# Mutations of a minibinder against a Roseomonas twin-arginine translocation pathway signal protein

The surface covered by the binder was a patchwork of helices and loops, with exposed aromatic and aliphatic side chains set among charged ones. It belonged to a Roseomonas protein annotated as a twin-arginine translocation pathway signal, of which the sequence here may be one domain. All structures and binding effects below were predicted computationally, and none was measured.

Target sequence: MAATLFTAEASWAAEARNLRPRTLVVLAKLARDIYPHDRIPDRLYASAVLSYDDKAGKDAALRTLLEEGVDRLDADSRIRYGGNDYLSLNWERDRLPLLYGIERTPFFQKVRADLVVAFYNQQDVWTKLGYEGSSAEYGGYINRGFNDIDWLPSA

Starting binder sequence: MKRRKNELMDLTEEEFKKVYEAHKENIRKRKKEKGEPVDEKEVEEEARRIVRLIKREMEEYNQ

The predicted pose of the binder on its target:
Amino acid sequence: MAATLFTAEASWAAEARNLRPRTLVVLAKLARDIYPHDRIPDRLYASAVLSYDDKAGKDAALRTLLEEGVDRLDADSRIRYGGNDYLSLNWERDRLPLLYGIERTPFFQKVRADLVVAFYNQQDVWTKLGYEGSSAEYGGYINRGFNDIDWLPSA
Amino acid sequence: MKRRKNELMDLTEEEFKKVYEAHKENIRKRKKEKGEPVDEKEVEEEARRIVRLIKREMEEYNQ
């Protein structure tokens, strides 16, 4: 009943040397489910997780955490959804319960913490969210929300 | 208590601070690569704009 073999067909992940290519694809999908933005293409979520392959080559504990975490997520999915793994679930509303079920695990906490920086610290991401740099034509729009983040530290 | 569309994306203040600090460092790096002066007030203003955009997008997603 798997909808597809996306991991086998994901060319961007095929060059992985230390993690299974499927693991990178799952991590990229997970990144989108944690930090969803309809206007952000998949390639920017893939970019956010690409460094995990090199890191897993240098850190066996990280490699184990990621590979076992992905296996656990897929196993939970197959139990809940009649043998269908995480990537085969086409609807966010079906995938989110699986993520809520693992959200306190070391795997999920590690990936969430890494991704909040790795994903949002990409210039292409902030450009697609509407950031154009310091521009007078965006001054009114950009300045509208500064008061609700006054708690951010200043040098 | 009613569950919103996606509660995983709700960043804590600590997480927003991490994003803010990482963006400041990225902005400094980009300015140095372009040979531009690094004005800390400008860096802070740019990073705050990025954080604001992220917060807005997350709020809109859950509406």

The 63-residue binder had an N-terminal loop and two helices. Its loop lay along target I34 to P36 and L96 to R112, and helix 1 crossed target V116 to W126. Helix 2 reached target Y131, H37 and E92, and both helices touched the target's C-terminal tail. Each mutant was built on the baseline, the best design up to that point, and compared with it. Mutations always refer to the binder.

## The faces of the two helices

K18R was predicted to render the binder neither more nor less potent at binding the target. The helix 1 lysine had only grazed target V117, whereas arginine lay against target A113 and hydrogen-bonded to its backbone. An added bond at a probably exposed site may do little more than replace one to water, and the lysine was kept.

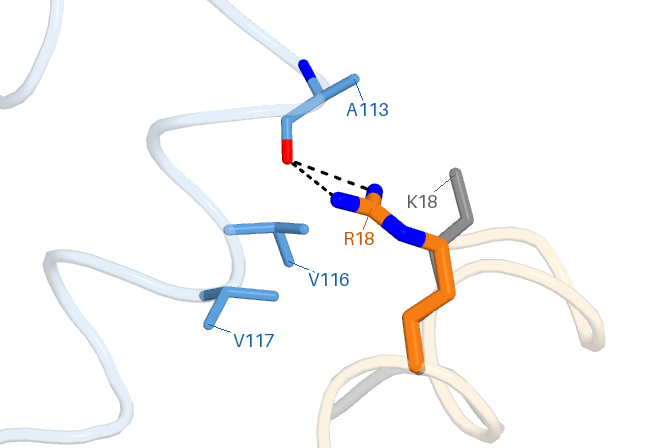
K18R, with the old side chain in gray, the new one in orange and target A113, V116 and V117 in blue. These views use one predicted model apiece and draw its polar contacts as dashes; some don't hold up in repeat predictions, and the text doesn't count them.

A22N was evaluated for its effect on binding, and the prediction was unfavorable. Alanine, in helix 1, had been at the margin of target V117 and N121, while asparagine pressed against V117. A polar amide beside a hydrophobic side chain, together with asparagine's lower helix propensity, may explain the cost.

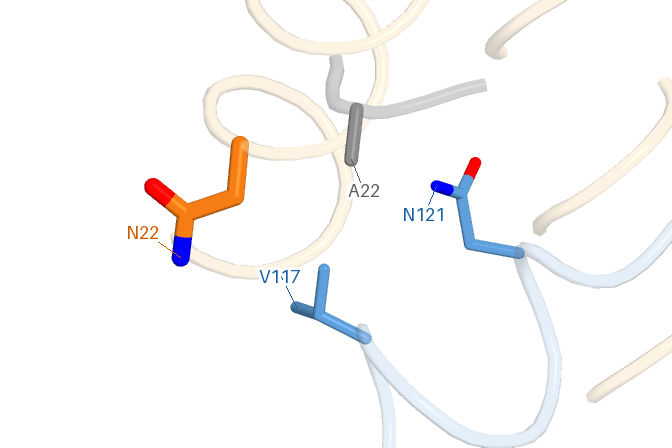
A22N beside target V117 and N121.

When introduced near the end of helix 2, Y61F impaired predicted binding. Tyrosine had contacted target P36 and E92, hydrogen-bonding to the latter, but phenylalanine lacked the hydroxyl and retained only P36. Binder E57 also lost touch with target H37, suggesting that the hydroxyl helped position this end of the helix.

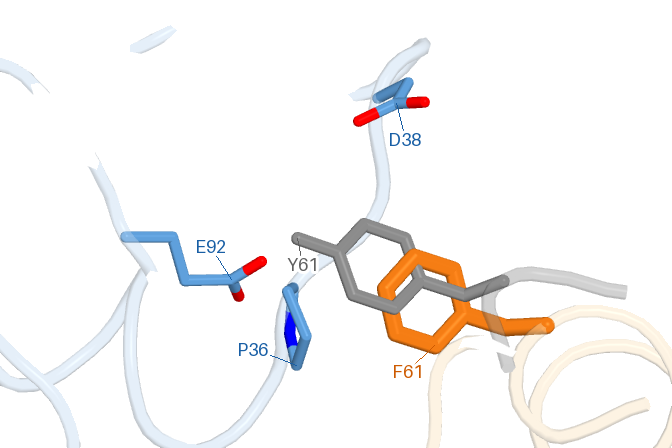
Y61F with target P36, D38 and E92.

The V51Q mutant seemed, in the models, to bind far more strongly than the baseline, and it became the new baseline. The helix 2 valine had rested on L152 in the target's tail, whereas glutamine found no lasting partner. Binder E13, F16 and K17 also lost their contacts with target W151. Meanwhile, binder M9, I27 and L53 gained contacts with target Y35, W126 and G130, respectively. Removing a hydrophobic foothold for the tail may have let the binder settle against the body of the target.

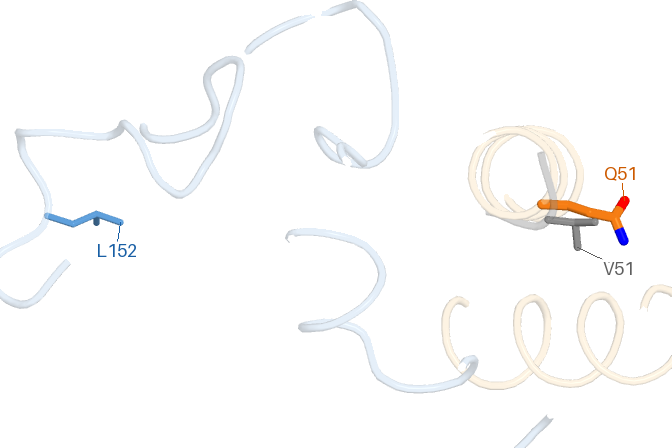
V51Q and target L152.

In the I50N mutant, predicted recognition of the target was poorer than in the baseline. Isoleucine had bridged target W126 and Y131, but asparagine reached only W126. Binder E46 and R49 also lost their hold on Y131, so this aromatic patch appeared to need a nonpolar partner from helix 2.

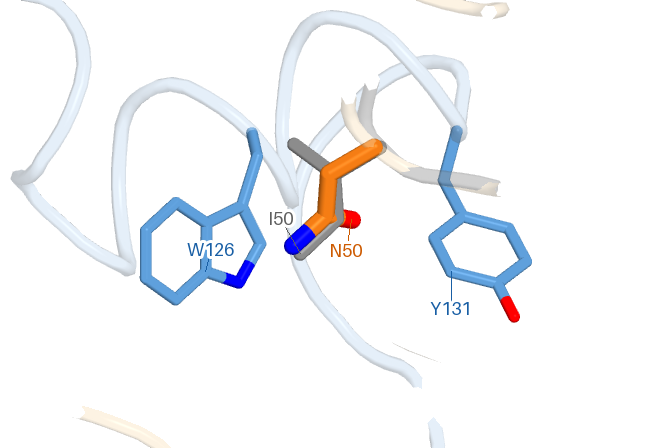
I50N with target W126 and Y131.

## The N-terminal loop and the ends of helix 2

Set against the baseline, L8I gave worse predicted binding. Leucine had nestled among target I34, L99, Y100, E103 and F108, with its backbone hydrogen-bonded to target R112. Isoleucine kept all of these except E103, but the backbone hydrogen bond between binder M9 and target I34 disappeared. Branching closer to the main chain may have disturbed the loop's fit.

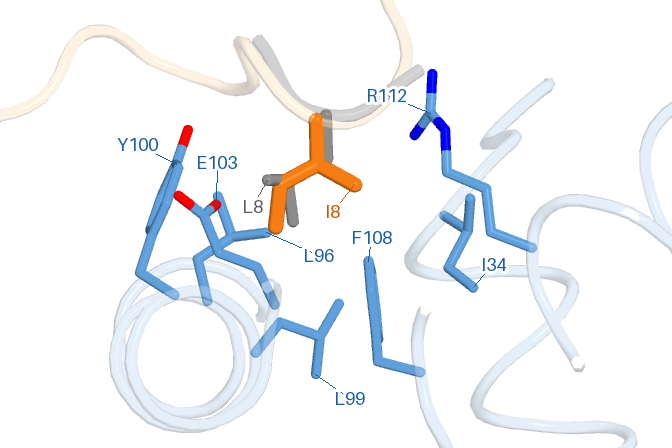
L8I among target I34, L99, Y100, E103, F108 and R112.

E42S left the binder's predicted potency essentially unchanged. Glutamate, early in helix 2, had brushed target S134, and serine made no consistent contact. There was apparently little to lose here, and the baseline stood.

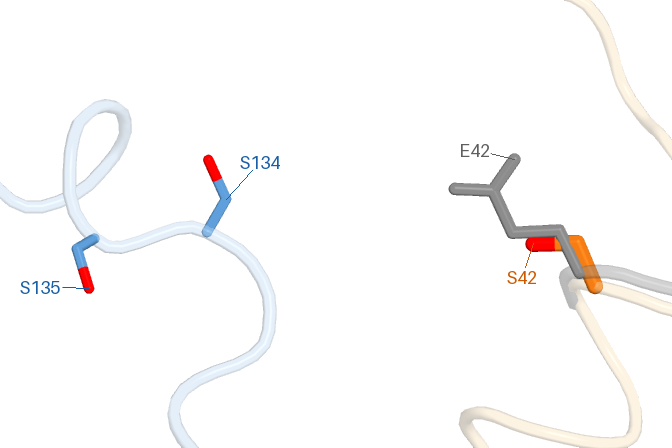
E42S near target S134 and S135.

K18E was assessed next, and the computed effect on binding was neutral. Lysine and glutamate both lay against target V117. Together with K18R, this suggested that the site was indifferent to the sign of the charge, and lysine again stayed.

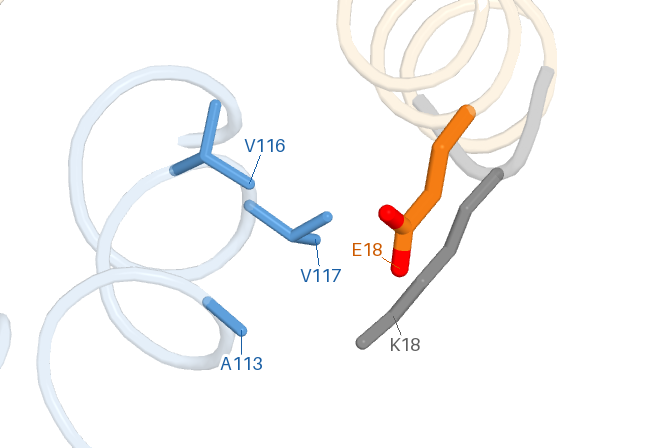
K18E beside target A113, V116 and V117.

Introduced together, L8I and E42F had no appreciable effect on predicted binding and were not carried forward. Isoleucine again missed target E103, binder M9 again lost its backbone bond to target I34, and phenylalanine formed no stable contact. Binder E46 gained contact with target Y131, but the contacts did not clearly explain why the pair fared better than L8I alone.

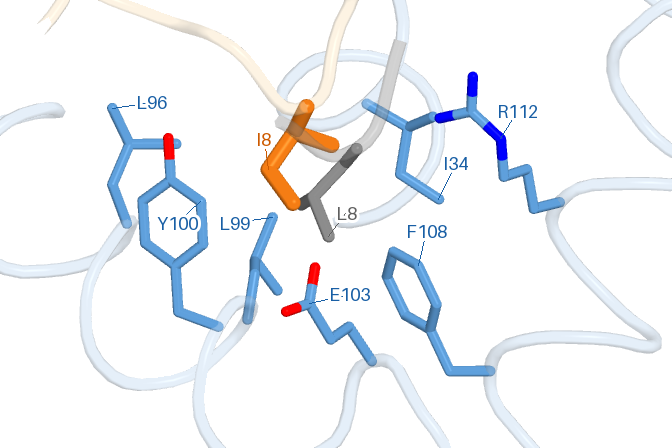
L8I from the L8I/E42F mutant, with target I34, L99, Y100, E103 and F108.

The E46F/Y61F mutant appeared to bind far less strongly than the baseline in the prediction. Binder E46 had hydrogen-bonded to target Y131 and touched S134, whereas phenylalanine lay against target W126 instead. F61 again lacked the bond to target E92. The binder moved on the surface, and its L8 lost target I34. Removing polar anchors at both ends of helix 2 may have allowed this movement, although the share due to E46F was not isolated.

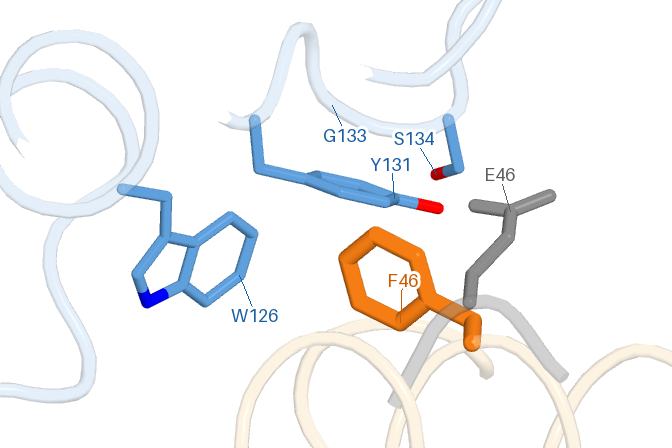
E46F from the E46F/Y61F mutant, with target W126, Y131 and S134.

In the K5L mutant, modelled recognition of the target fell below that of the baseline. Lysine had been loosely associated with target Y100, and leucine only skirted target E92 and L96. Binder L8 lost target E103, and binder M9 lost its backbone bond to target I34, so the cost probably came from a displaced loop.

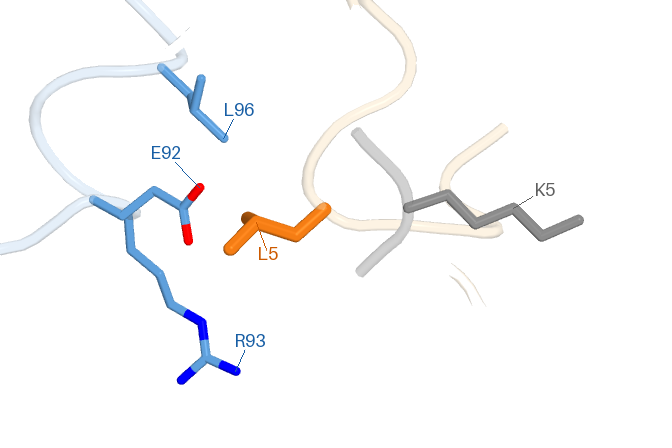
K5L near target E92, R93 and L96.

Compared with the baseline, N6H with Y61R gave equivalent predicted binding, and neither was adopted. Asparagine had touched target P36 and hydrogen-bonded to the backbone of target D33, while histidine merely approached target Y100. Arginine kept P36 without bonding to target E92. New contacts from binder M9 to target L96 and binder L11 to target Y120 may have compensated. The E92 bond was thus not indispensable in every setting.

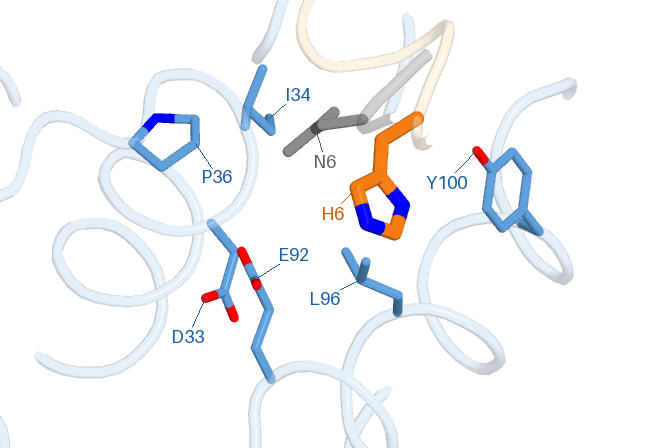
N6H from the N6H/Y61R mutant, with target D33, P36 and Y100.

## The helices over the target's aromatic surface

R49K with I50L rendered the binder more potent in the prediction, and both mutations entered the baseline. Arginine had contacted target Y131 and hydrogen-bonded to the backbone of target G133, which lysine scarcely reached. Leucine spanned target W126 and Y131 as isoleucine had. Its shape and higher helix propensity may have helped, but the contacts offered no clear explanation, and neither mutation was tested alone.

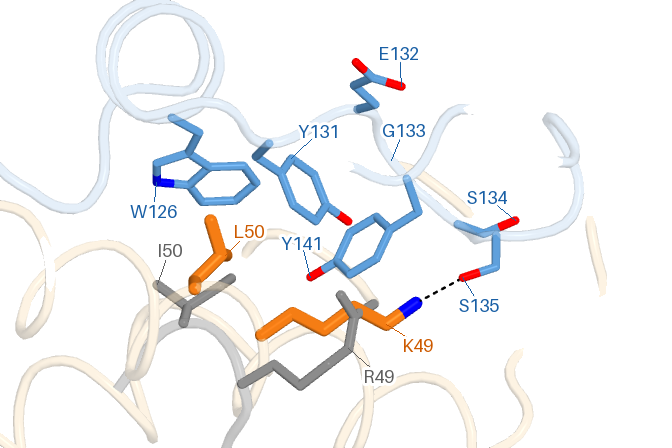
R49K and I50L with target W126, Y131 and G133.

I27F was evaluated on this new baseline, and the prediction for binding was strongly unfavorable. The helix 1 isoleucine had rested against target W126, but phenylalanine made no persistent contact. Neighboring binder N26 also lost its contact with target N121 and its hydrogen bond to target Q123. The larger, rigid ring probably did not fit the space beside the tryptophan.

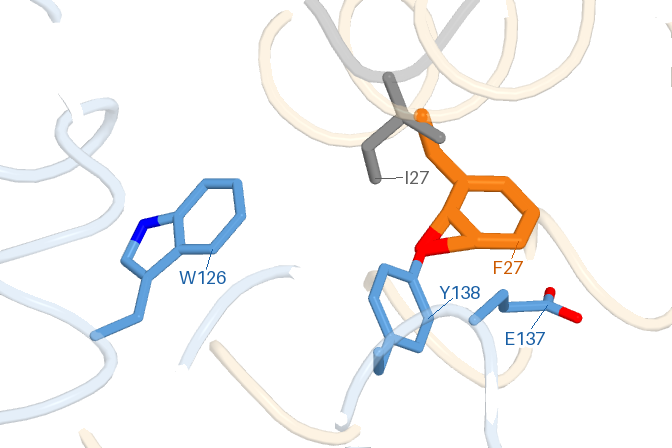
I27F with target W126, E137 and Y138.

When placed in helix 1, V19N impaired predicted binding. Asparagine preserved valine's contact with target V116 and added a hydrogen bond to its backbone, yet binder H23 lost its bond to target W126. The new bond apparently did not repay the cost of putting an amide on a hydrophobic surface.

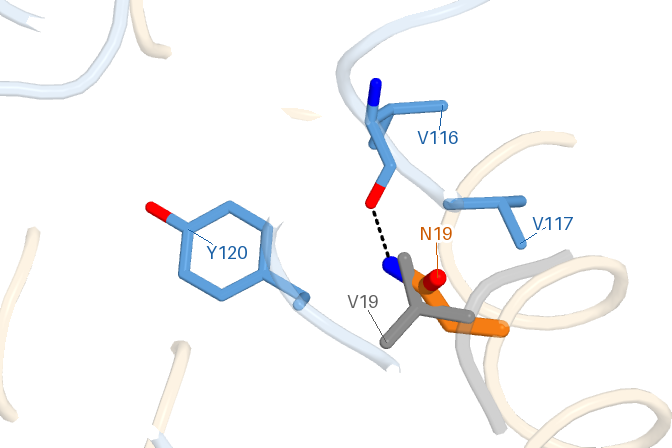
V19N against target V116, V117 and Y120.

## The target's Y35 to H37 loop and the flanking contacts

The M9F mutant seemed to bind more strongly than the baseline in the models, and it became the baseline in turn. Methionine had contacted only target P36, whereas phenylalanine covered target Y35, P36 and H37. Binder E57 also gained a hydrogen bond to H37. A flat aromatic side chain plausibly matched this run of rings better than a flexible one.

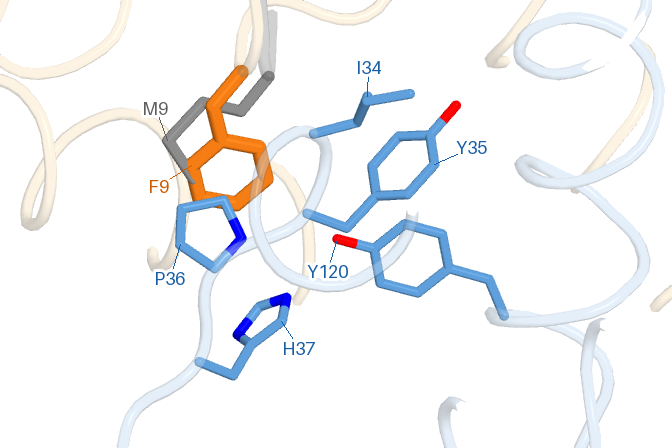
M9F with target Y35, P36 and H37.

In the E57Q/Y61K mutant, predicted recognition was far poorer than in the baseline. Glutamine stayed against target H37 and L129 but lost glutamate's hydrogen bond to H37. Lysine retained target P36 but, despite its complementary charge, did not engage target E92. Binder N6 also lost its bond to E92. The combined loss of polar contacts was a likely cause, though the mutations could not be weighed separately.

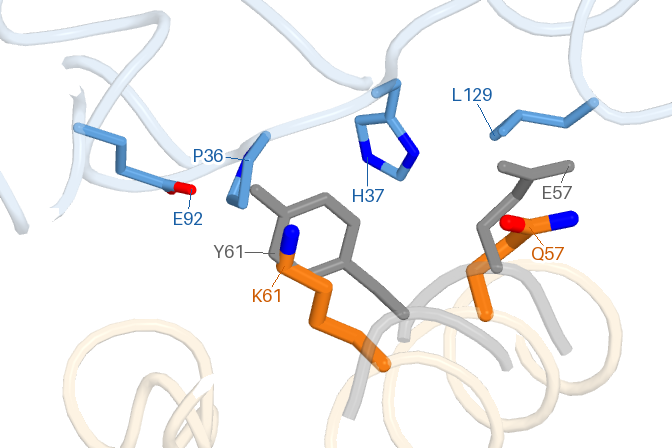
E57Q and Y61K with target P36, H37, E92 and L129.

Relative to the baseline, R30N with K49H was predicted to bind about equally well, and the pair was not retained. In helix 1, asparagine replaced arginine's contact with target Q123 by a hydrogen bond. In helix 2, histidine reached target Y131, where lysine had only grazed G133, while binder E46 lost its side-on contact with target S134. These small exchanges may have canceled out.

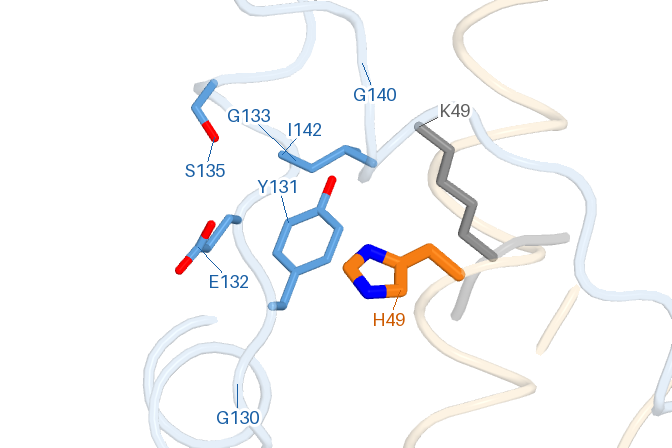
K49H from the R30N/K49H mutant, with target Y131 and G133.

L8V with E46D was predicted to render the binder less potent. Valine kept only target Y100 from leucine's pocket and lost the backbone bond to target R112, and binder N6 lost its bonds to target D33 and E92. Aspartate held target Y131 but no longer reached S134. Both side chains were shorter, and the larger loss of contacts was in the loop, but either mutation could have contributed.

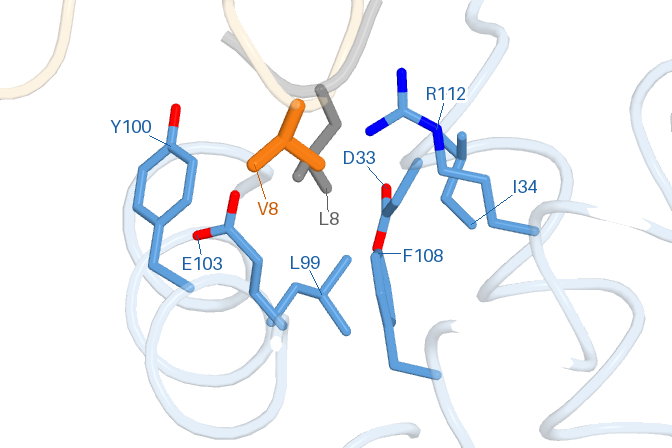
L8V from the L8V/E46D mutant, with target I34, L99, Y100, F108 and R112.

## The interface as a whole

The best design combined M9F, R49K, I50L and V51Q. It was predicted to bind far better than the starting design, with a confidently modelled interface.

Final binder sequence: MKRRKNELFDLTEEEFKKVYEAHKENIRKRKKEKGEPVDEKEVEEEARKLQRLIKREMEEYNQ

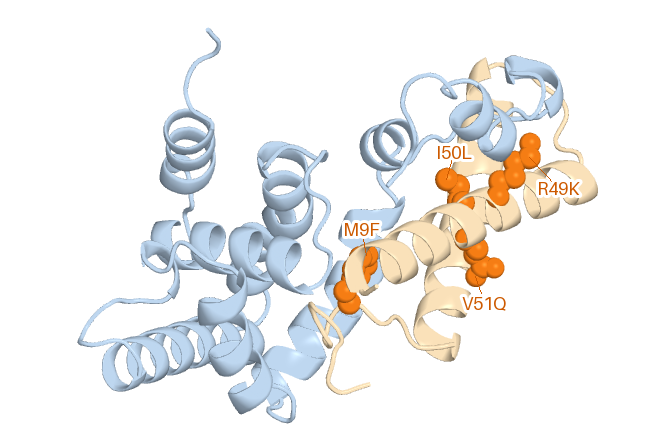
The final complex, with the target in pale blue, the binder in pale orange and the side chains of M9F, R49K, I50L and V51Q as orange spheres.

The predictions favored hydrophobic side chains of the appropriate shape at the center of each contact. These were leucine at binder position 8 for the pocket around target I34, L99 and F108, and phenylalanine at 9 over target Y35 to H37. Valine at 19 suited target V116, isoleucine at 27 suited target W126, and an aliphatic residue at 50 bridged W126 and Y131. Around them, the models favored keeping binder E46, E57 and Y61 as hydrogen-bonding partners for target Y131, H37 and E92, although the evidence for the glutamates came from double mutants.

Binder positions 18 and 42 tolerated change, and position 51 did better with glutamine than with a valine touching the target's tail. The predictions argued against asparagine at binder positions 19, 22 and 50, a bulky ring at 27, leucine at 5 and, in most settings, β-branched residues at 8.